Side-chain replacements in a minibinder against a bacterial putative acetyltransferase

The target was a bacterial putative acetyltransferase with the sequence: MPSESASPSSLEFVRIEFQSDLYRQAIALRHAVLRQPLGLAFSSTQIAAEHDQLHFGMLGGNALLACVSVMLVSPQKAKIRQMAVDATLQGRGIGSDLVSRVELELKTMGVQCIELHAREVARRFYERLGYAVTGEPFTEVTLPHIKMTKTIVTC

The starting minibinder had the sequence: SEEEMLERMRRLFEGLEGLMKNPEVSYDDLTELARDLYRMLAKRLMRFSPEQRERIMREMKKQFPEEQYEGMKRALEREIEKRERERRRR

All complexes were modeled, and the binding outcomes are predictions drawn from them rather than measurements.

The replacement L12Q was examined first, and predicted binding was essentially unaffected. In the binder's first helix, Leu12 had rested against target Leu38, whereas the glutamine hydrogen-bonded to that residue's backbone. A polar contact apparently compensated for a nonpolar one. The starting design remained the parent, the best design so far and the basis for the next variant.

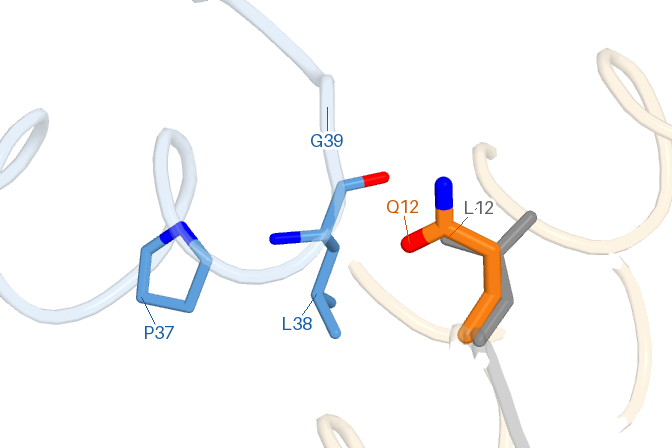
L12Q beside target Pro37, Leu38 and Gly39, with the old side chain gray, the new one orange and target residues blue. Each close-up shows one of several predicted models, with close polar atoms joined by dashes; the description keeps to bonds found in a majority of the models.

For the Y38R variant, the prediction was about the same binding as the parent. Tyr38, in the binder's second helix, had lain against target Val141 and Thr142 and hydrogen-bonded to the latter, while arginine only grazed Val141. The tyrosine's contacts therefore seemed to contribute little, and the parent was retained.

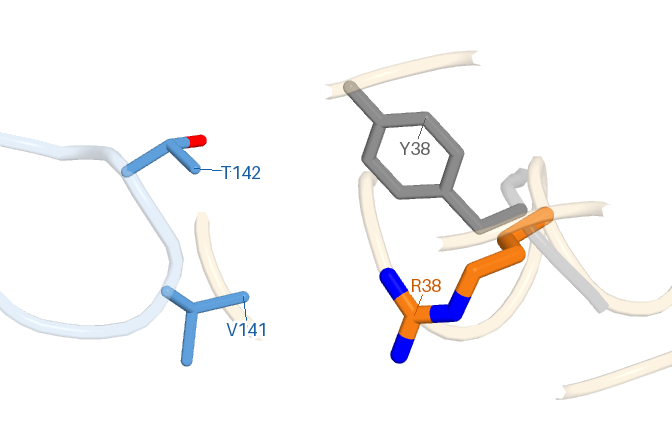
Y38R beside target Val141 and Thr142.

The G15L variant was expected to bind more avidly than the parent. Gly15 in the binder's first helix had scarcely reached target Leu38, but leucine packed against it, and binder Leu37 gained a contact there too. The added side chain probably buried more of this nonpolar surface, and may also have steadied the helix, since leucine favors that conformation far more than glycine does. This variant became the parent.

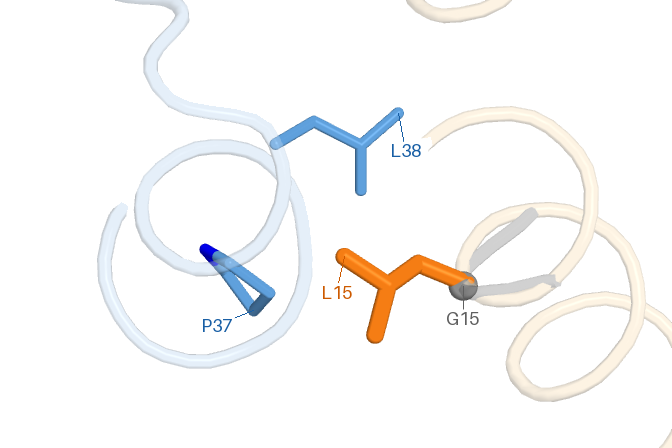
G15L beside target Pro37 and Leu38.

Next, L12K/L19Y was examined, and it enhanced predicted binding. The two first-helix leucines had made only nonpolar contacts, with target Leu38 and Leu34 respectively. Binder Lys12 kept its contact and added hydrogen bonds to the backbone of target Pro37 and Leu38. Binder Tyr19 lay against both target leucines and hydrogen-bonded to the backbone of target Val33 and Leu34. Each new side chain combines a nonpolar body with a polar tip, which plausibly suited a hydrophobic patch with accessible backbone. Both were carried forward, their separate contributions unknown.

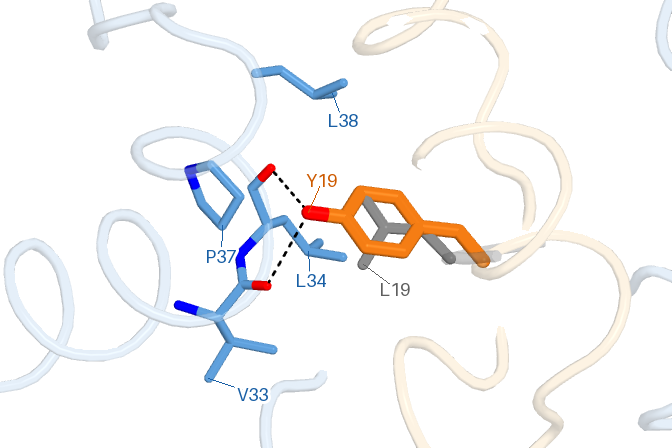
L19Y beside target Val33, Leu34, Pro37 and Leu38.

With Y38H/E67D, modeled binding stayed about the same. Binder His38 only brushed target Val141 and Thr142, and shortening Glu67 in the binder's fourth helix removed its steady contact with target Thr142. As with Y38R, this part of the interface appeared tolerant, and neither replacement was kept.

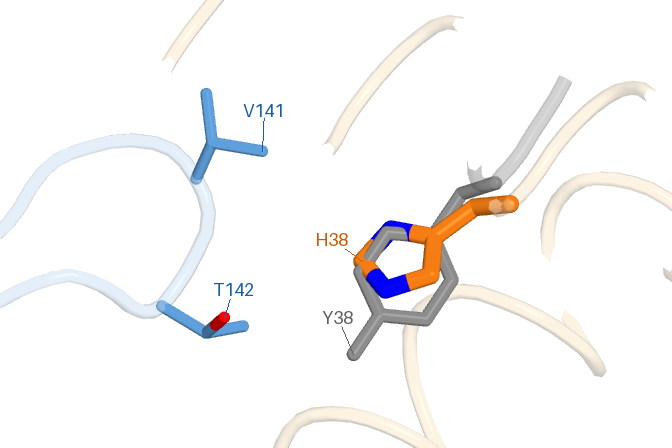
Y38H beside target Val141 and Thr142.

The N22T/D28Q variant was predicted to bind far less avidly than the parent. In the loop after the binder's first helix, Asn22 had made a backbone hydrogen bond with target Arg119, whereas threonine merely skimmed target Gln90. In the second helix, binder Gln28 stayed against target Arg81 but lost the aspartate's hydrogen bond to the backbone of target Gln82. Removing a negative charge near target Lys79 and Arg81 may have been costly, although the loop replacement could also have been responsible.

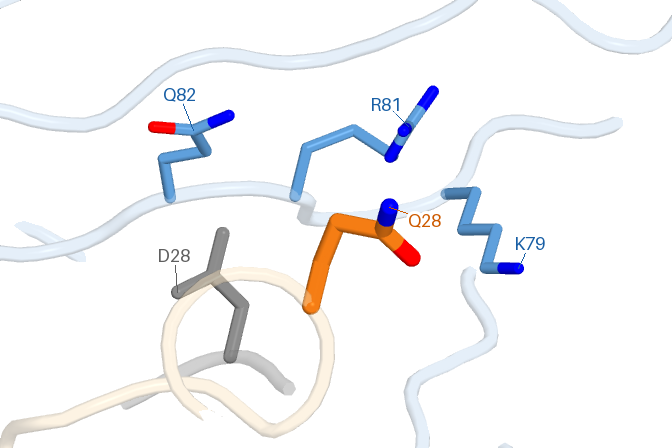
D28Q near target Lys79, Arg81 and Gln82, with the parent superimposed on the variant's pose.

When D29N/M40T was examined, predicted binding was diminished. In the binder's second helix, Asp29 had contacted target His117 and His145, with a backbone-to-backbone hydrogen bond to the former. Asparagine instead met target Leu34 and Gln82 and bonded to the backbone of target Met83. Binder Thr40 preserved the methionine's contact with target Leu40. The larger change in contacts pointed toward position 29, without isolating it, and the parent stood.

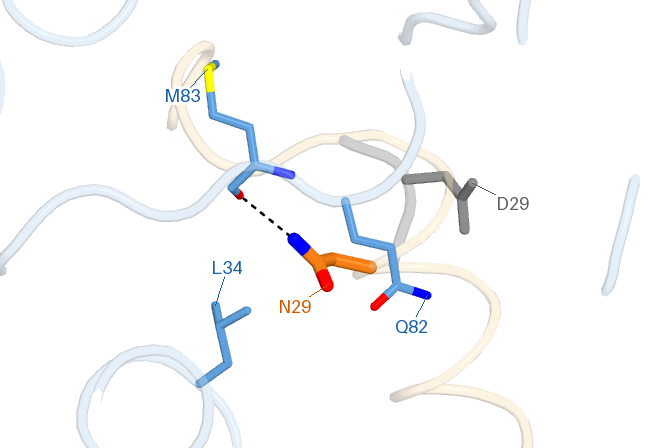
D29N near target Leu34, Gln82 and Met83, with the parent superimposed on the variant's pose.

For L16P/D29S, the prediction was much worse binding. The variant could not be placed reliably on the target, so no new contacts could be assigned. Binder Leu16 had only grazed target Leu38, but proline lacks a backbone amide hydrogen and may have disrupted the first helix. Serine meanwhile removed the charge of binder Asp29, and either change could have contributed.

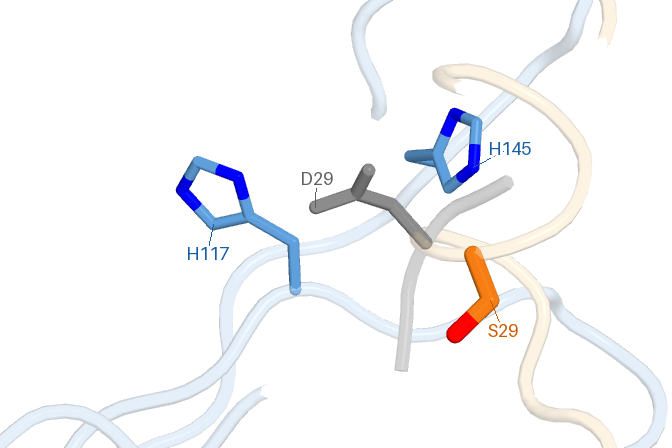
D29S near target His117 and His145, with the variant superimposed on the parent's pose.

The A34G/E67A variant was expected to bind about as well as the parent. Glycine gave up the contacts that Ala34, in the binder's second helix, had made with target Val141 and Leu143, while binder Ala67 still touched target Thr142. Neither the methyl group at position 34 nor the charge at 67 appeared essential, and the parent was unchanged.

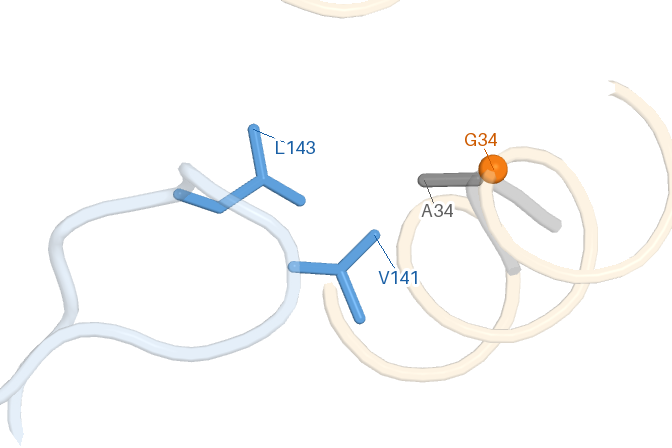
A34G beside target Val141 and Leu143.

The pair L16A/E32R was then examined, and it sharply diminished predicted binding. Again, no dependable bound arrangement emerged. Glu32 in the binder's second helix had formed a salt bridge with target Arg81, so arginine probably turned an attraction into a repulsion. An effect of trimming binder Leu16 could not be excluded despite its marginal target contact, especially as both variants altered there fared badly.

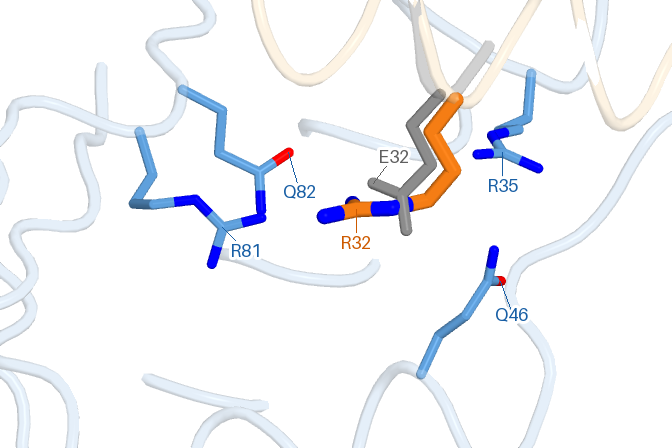
E32R near target Arg35, Gln46, Arg81 and Gln82.

With L15A, modeled binding was worse. Binder Leu15 had covered target Pro37 and Leu38, whereas alanine hardly reached Leu38. Because alanine also favors helices, this single replacement suggested that the earlier gain from G15L owed more to nonpolar bulk than to helix stabilization alone. The leucine was retained.

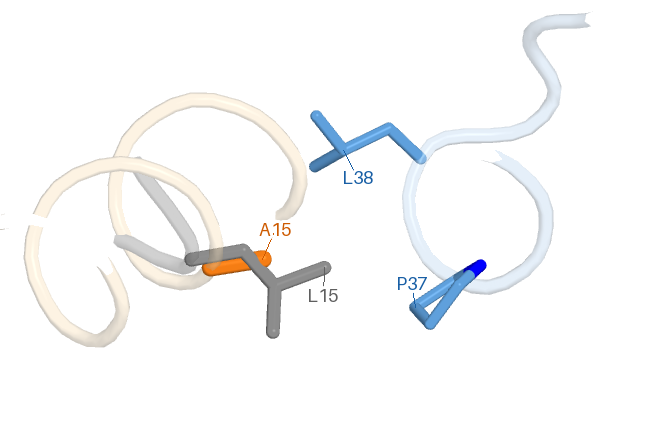
L15A beside target Pro37 and Leu38.

The K21H/L30A variant was predicted to bind less avidly than the parent. At the end of the binder's first helix, His21 settled against target Val121, which lysine had only brushed. In the second helix, however, binder Ala30 lost most of the leucine's contact with target Arg119, along with a backbone hydrogen bond to target His145. Those losses may have outweighed the new contact, although the replacements were not tested apart.

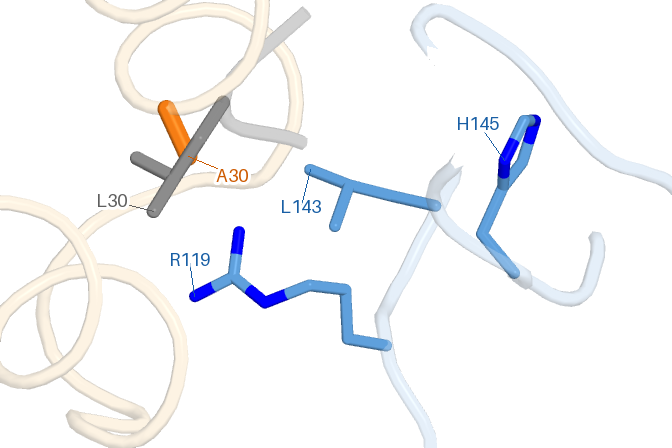
L30A beside target Arg119, Leu143 and His145.

Examination of P23D/D29N showed greatly diminished predicted binding. In the binder's loop, Asp23 kept the proline's contact with target Ala122 and also reached target Phe125. Binder Asn29 again exchanged target His117 and His145 for Leu34, Gln82 and the Met83 backbone. The loss exceeded that of D29N/M40T, perhaps because replacing proline loosened the loop and set a charge against nonpolar side chains.

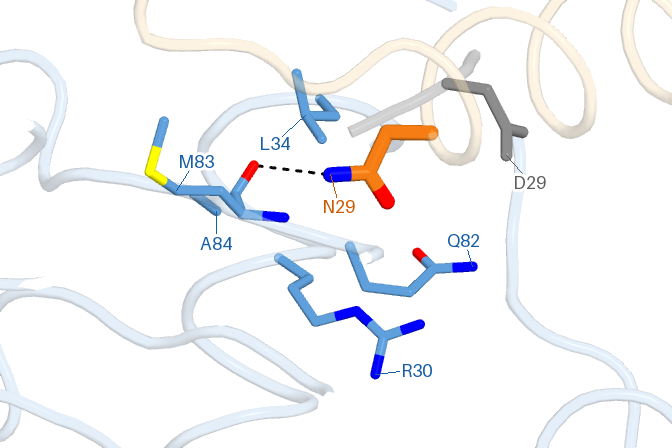
D29N near target Arg30, Leu34, Gln82, Met83 and Ala84, with the parent superimposed on the variant's pose.

The T31V/Q68H variant was expected to bind more avidly than the parent. Val31 in the binder's second helix met target Glu140 and Val141 just as threonine had, and neither residue at position 68, in the fourth helix, touched the target consistently. These contacts did not explain the gain, although exchanging a hydroxyl for a methyl group may have suited target Val141. Both replacements were carried forward.

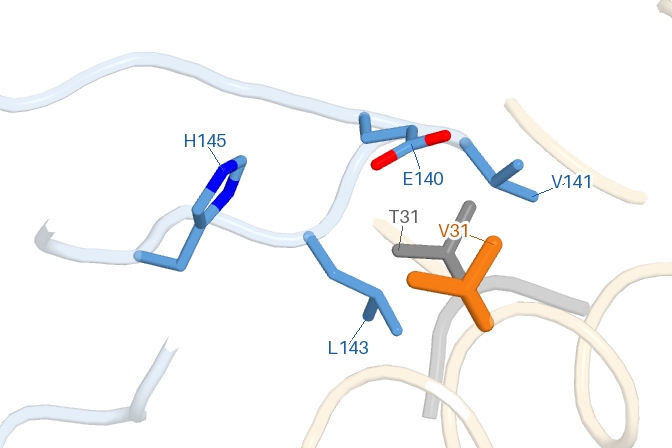
T31V beside target Glu140, Val141, Leu143 and His145.

For Y27D/L30V, the prediction was better binding. At the start of the binder's second helix, Tyr27 had spread across target His117, Ala118, Arg119, Glu140, Leu143 and His145. Aspartate gave up the hydrogen bonds to the backbone of target Glu140 and Leu143, but kept the one to His145 and formed a salt bridge with Arg119. Binder Val30, like leucine before it, lay against that arginine. Elsewhere, binder Arg35 gained a salt bridge with target Glu140, while binder Glu32 lost its bridge with target Arg81. Charge pairing plausibly repaid the loss of the ring, though valine may have shared the credit. This variant became the parent.

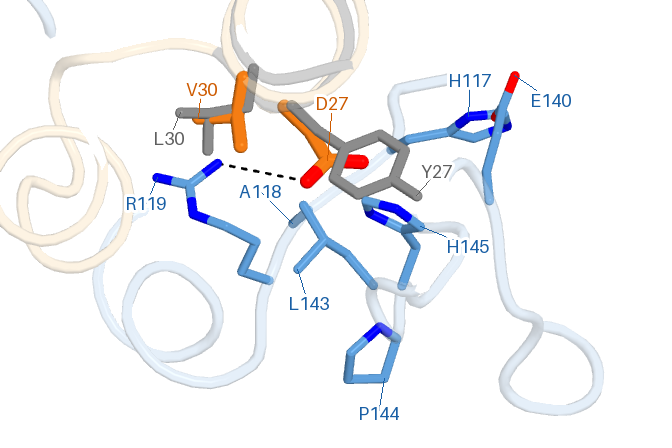
Y27D/L30V near target His117, Ala118, Arg119, Glu140, Leu143 and His145.

The single replacement V30M was examined, and it diminished predicted binding. Binder Met30 still contacted target Arg119, but the salt bridge between binder Arg35 and target Glu140 disappeared. Together with the alanine-containing variant, this suggested that position 30 suited a branched side chain of moderate size better than a very small or a long, flexible one. Valine was retained.

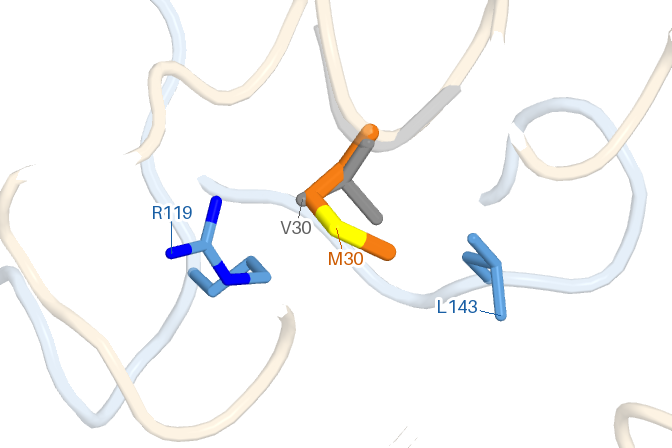
V30M beside target Arg119 and Leu143.

With D29L/G71S, modeled binding was far worse. In this parent, binder Asp29 hydrogen-bonded to target Gln82 and the backbone of target Met83. Leucine touched target Arg30, Leu34, Phe42 and Gln82 but made neither bond, and binder Asp28 lost its salt bridge with target Lys79. Ser71 in the binder's fourth helix, like the glycine, made only glancing contact. Broader packing apparently could not substitute for the carboxylate. Every variant lacking Asp29 had fared worse, although each carried a second replacement.

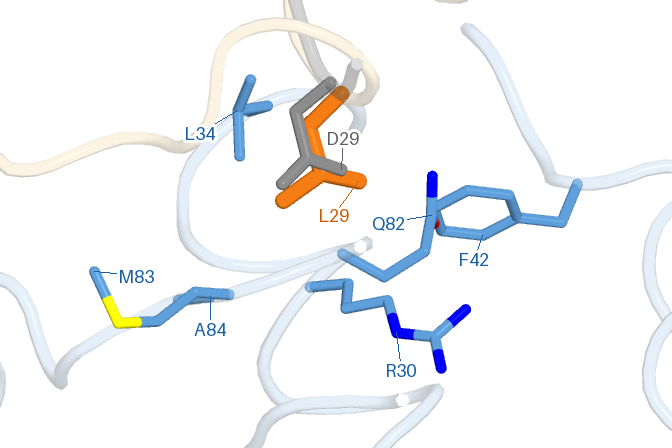
D29L near target Arg30, Leu34, Phe42, Gln82, Met83 and Ala84.

The Y19I/L37M variant was predicted to bind far less avidly than the parent. Binder Ile19 lay against target Leu34 and Pro37 but lost the tyrosine's contact with target Leu38 and its hydrogen bonds to the backbone of target Val33 and Leu34. In the second helix, binder Met37 engaged target Leu38, which the leucine had only skimmed. The result was consistent with a role for the tyrosine's ring and hydroxyl, though a penalty from methionine remained possible.

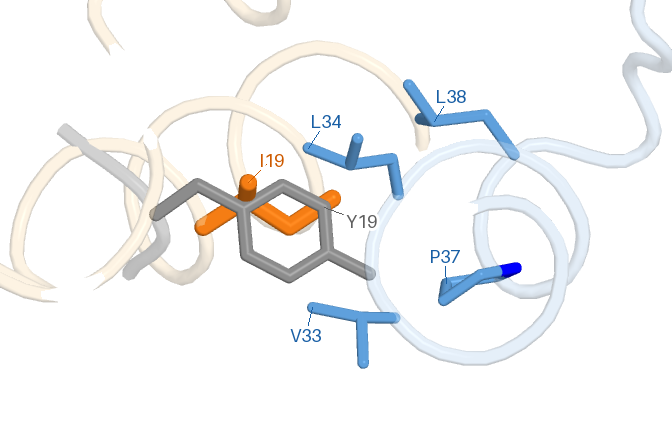
Y19I beside target Val33, Leu34, Pro37 and Leu38.

The best design overall thus carried L12K/G15L/L19Y/Y27D/L30V/T31V/Q68H. Its interface was modeled with confidence, and it was predicted to bind far better than the starting design. Its sequence was: SEEEMLERMRRKFELLEGYMKNPEVSDDDVVELARDLYRMLAKRLMRFSPEQRERIMREMKKQFPEEHYEGMKRALEREIEKRERERRRR

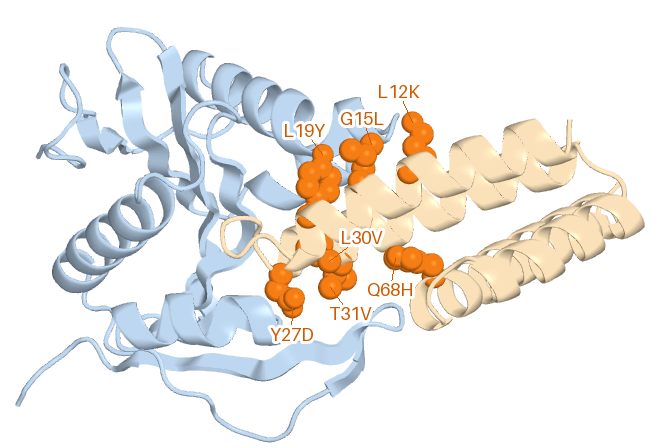
The final complex, with the target pale blue, the binder pale orange and side chains that differ from the start as orange spheres.

Taken together, the predictions favored a binder whose first helix covered the nonpolar patch at target Leu34, Pro37 and Leu38 while hydrogen-bonding to the nearby backbone. The clearest evidence supported a bulky nonpolar residue such as leucine at binder position 15. Tyrosine at 19 and lysine at 12 were favored as a pair, although position 12 also tolerated leucine or glutamine.

In the second helix, the predictions favored acidic side chains facing the target's basic and polar groups. Binder Asp27 paired with target Arg119 and His145, binder Asp28 with target Lys79 and Arg81, binder Asp29 with target Gln82 and the Met83 backbone, and binder Glu32 and Asp36 with target Arg35. Compact valines suited binder positions 30 and 31, while positions 34, 38 and 67 tolerated the replacements tried. Alanine at 15 and methionine at 30 were disfavored on their own. On the less direct evidence of paired replacements, the predictions also argued against neutralizing or reversing the charges at 28, 29 and 32, removing binder Tyr19, shrinking position 30 to alanine, or disturbing binder Leu16, Asn22 and Pro23.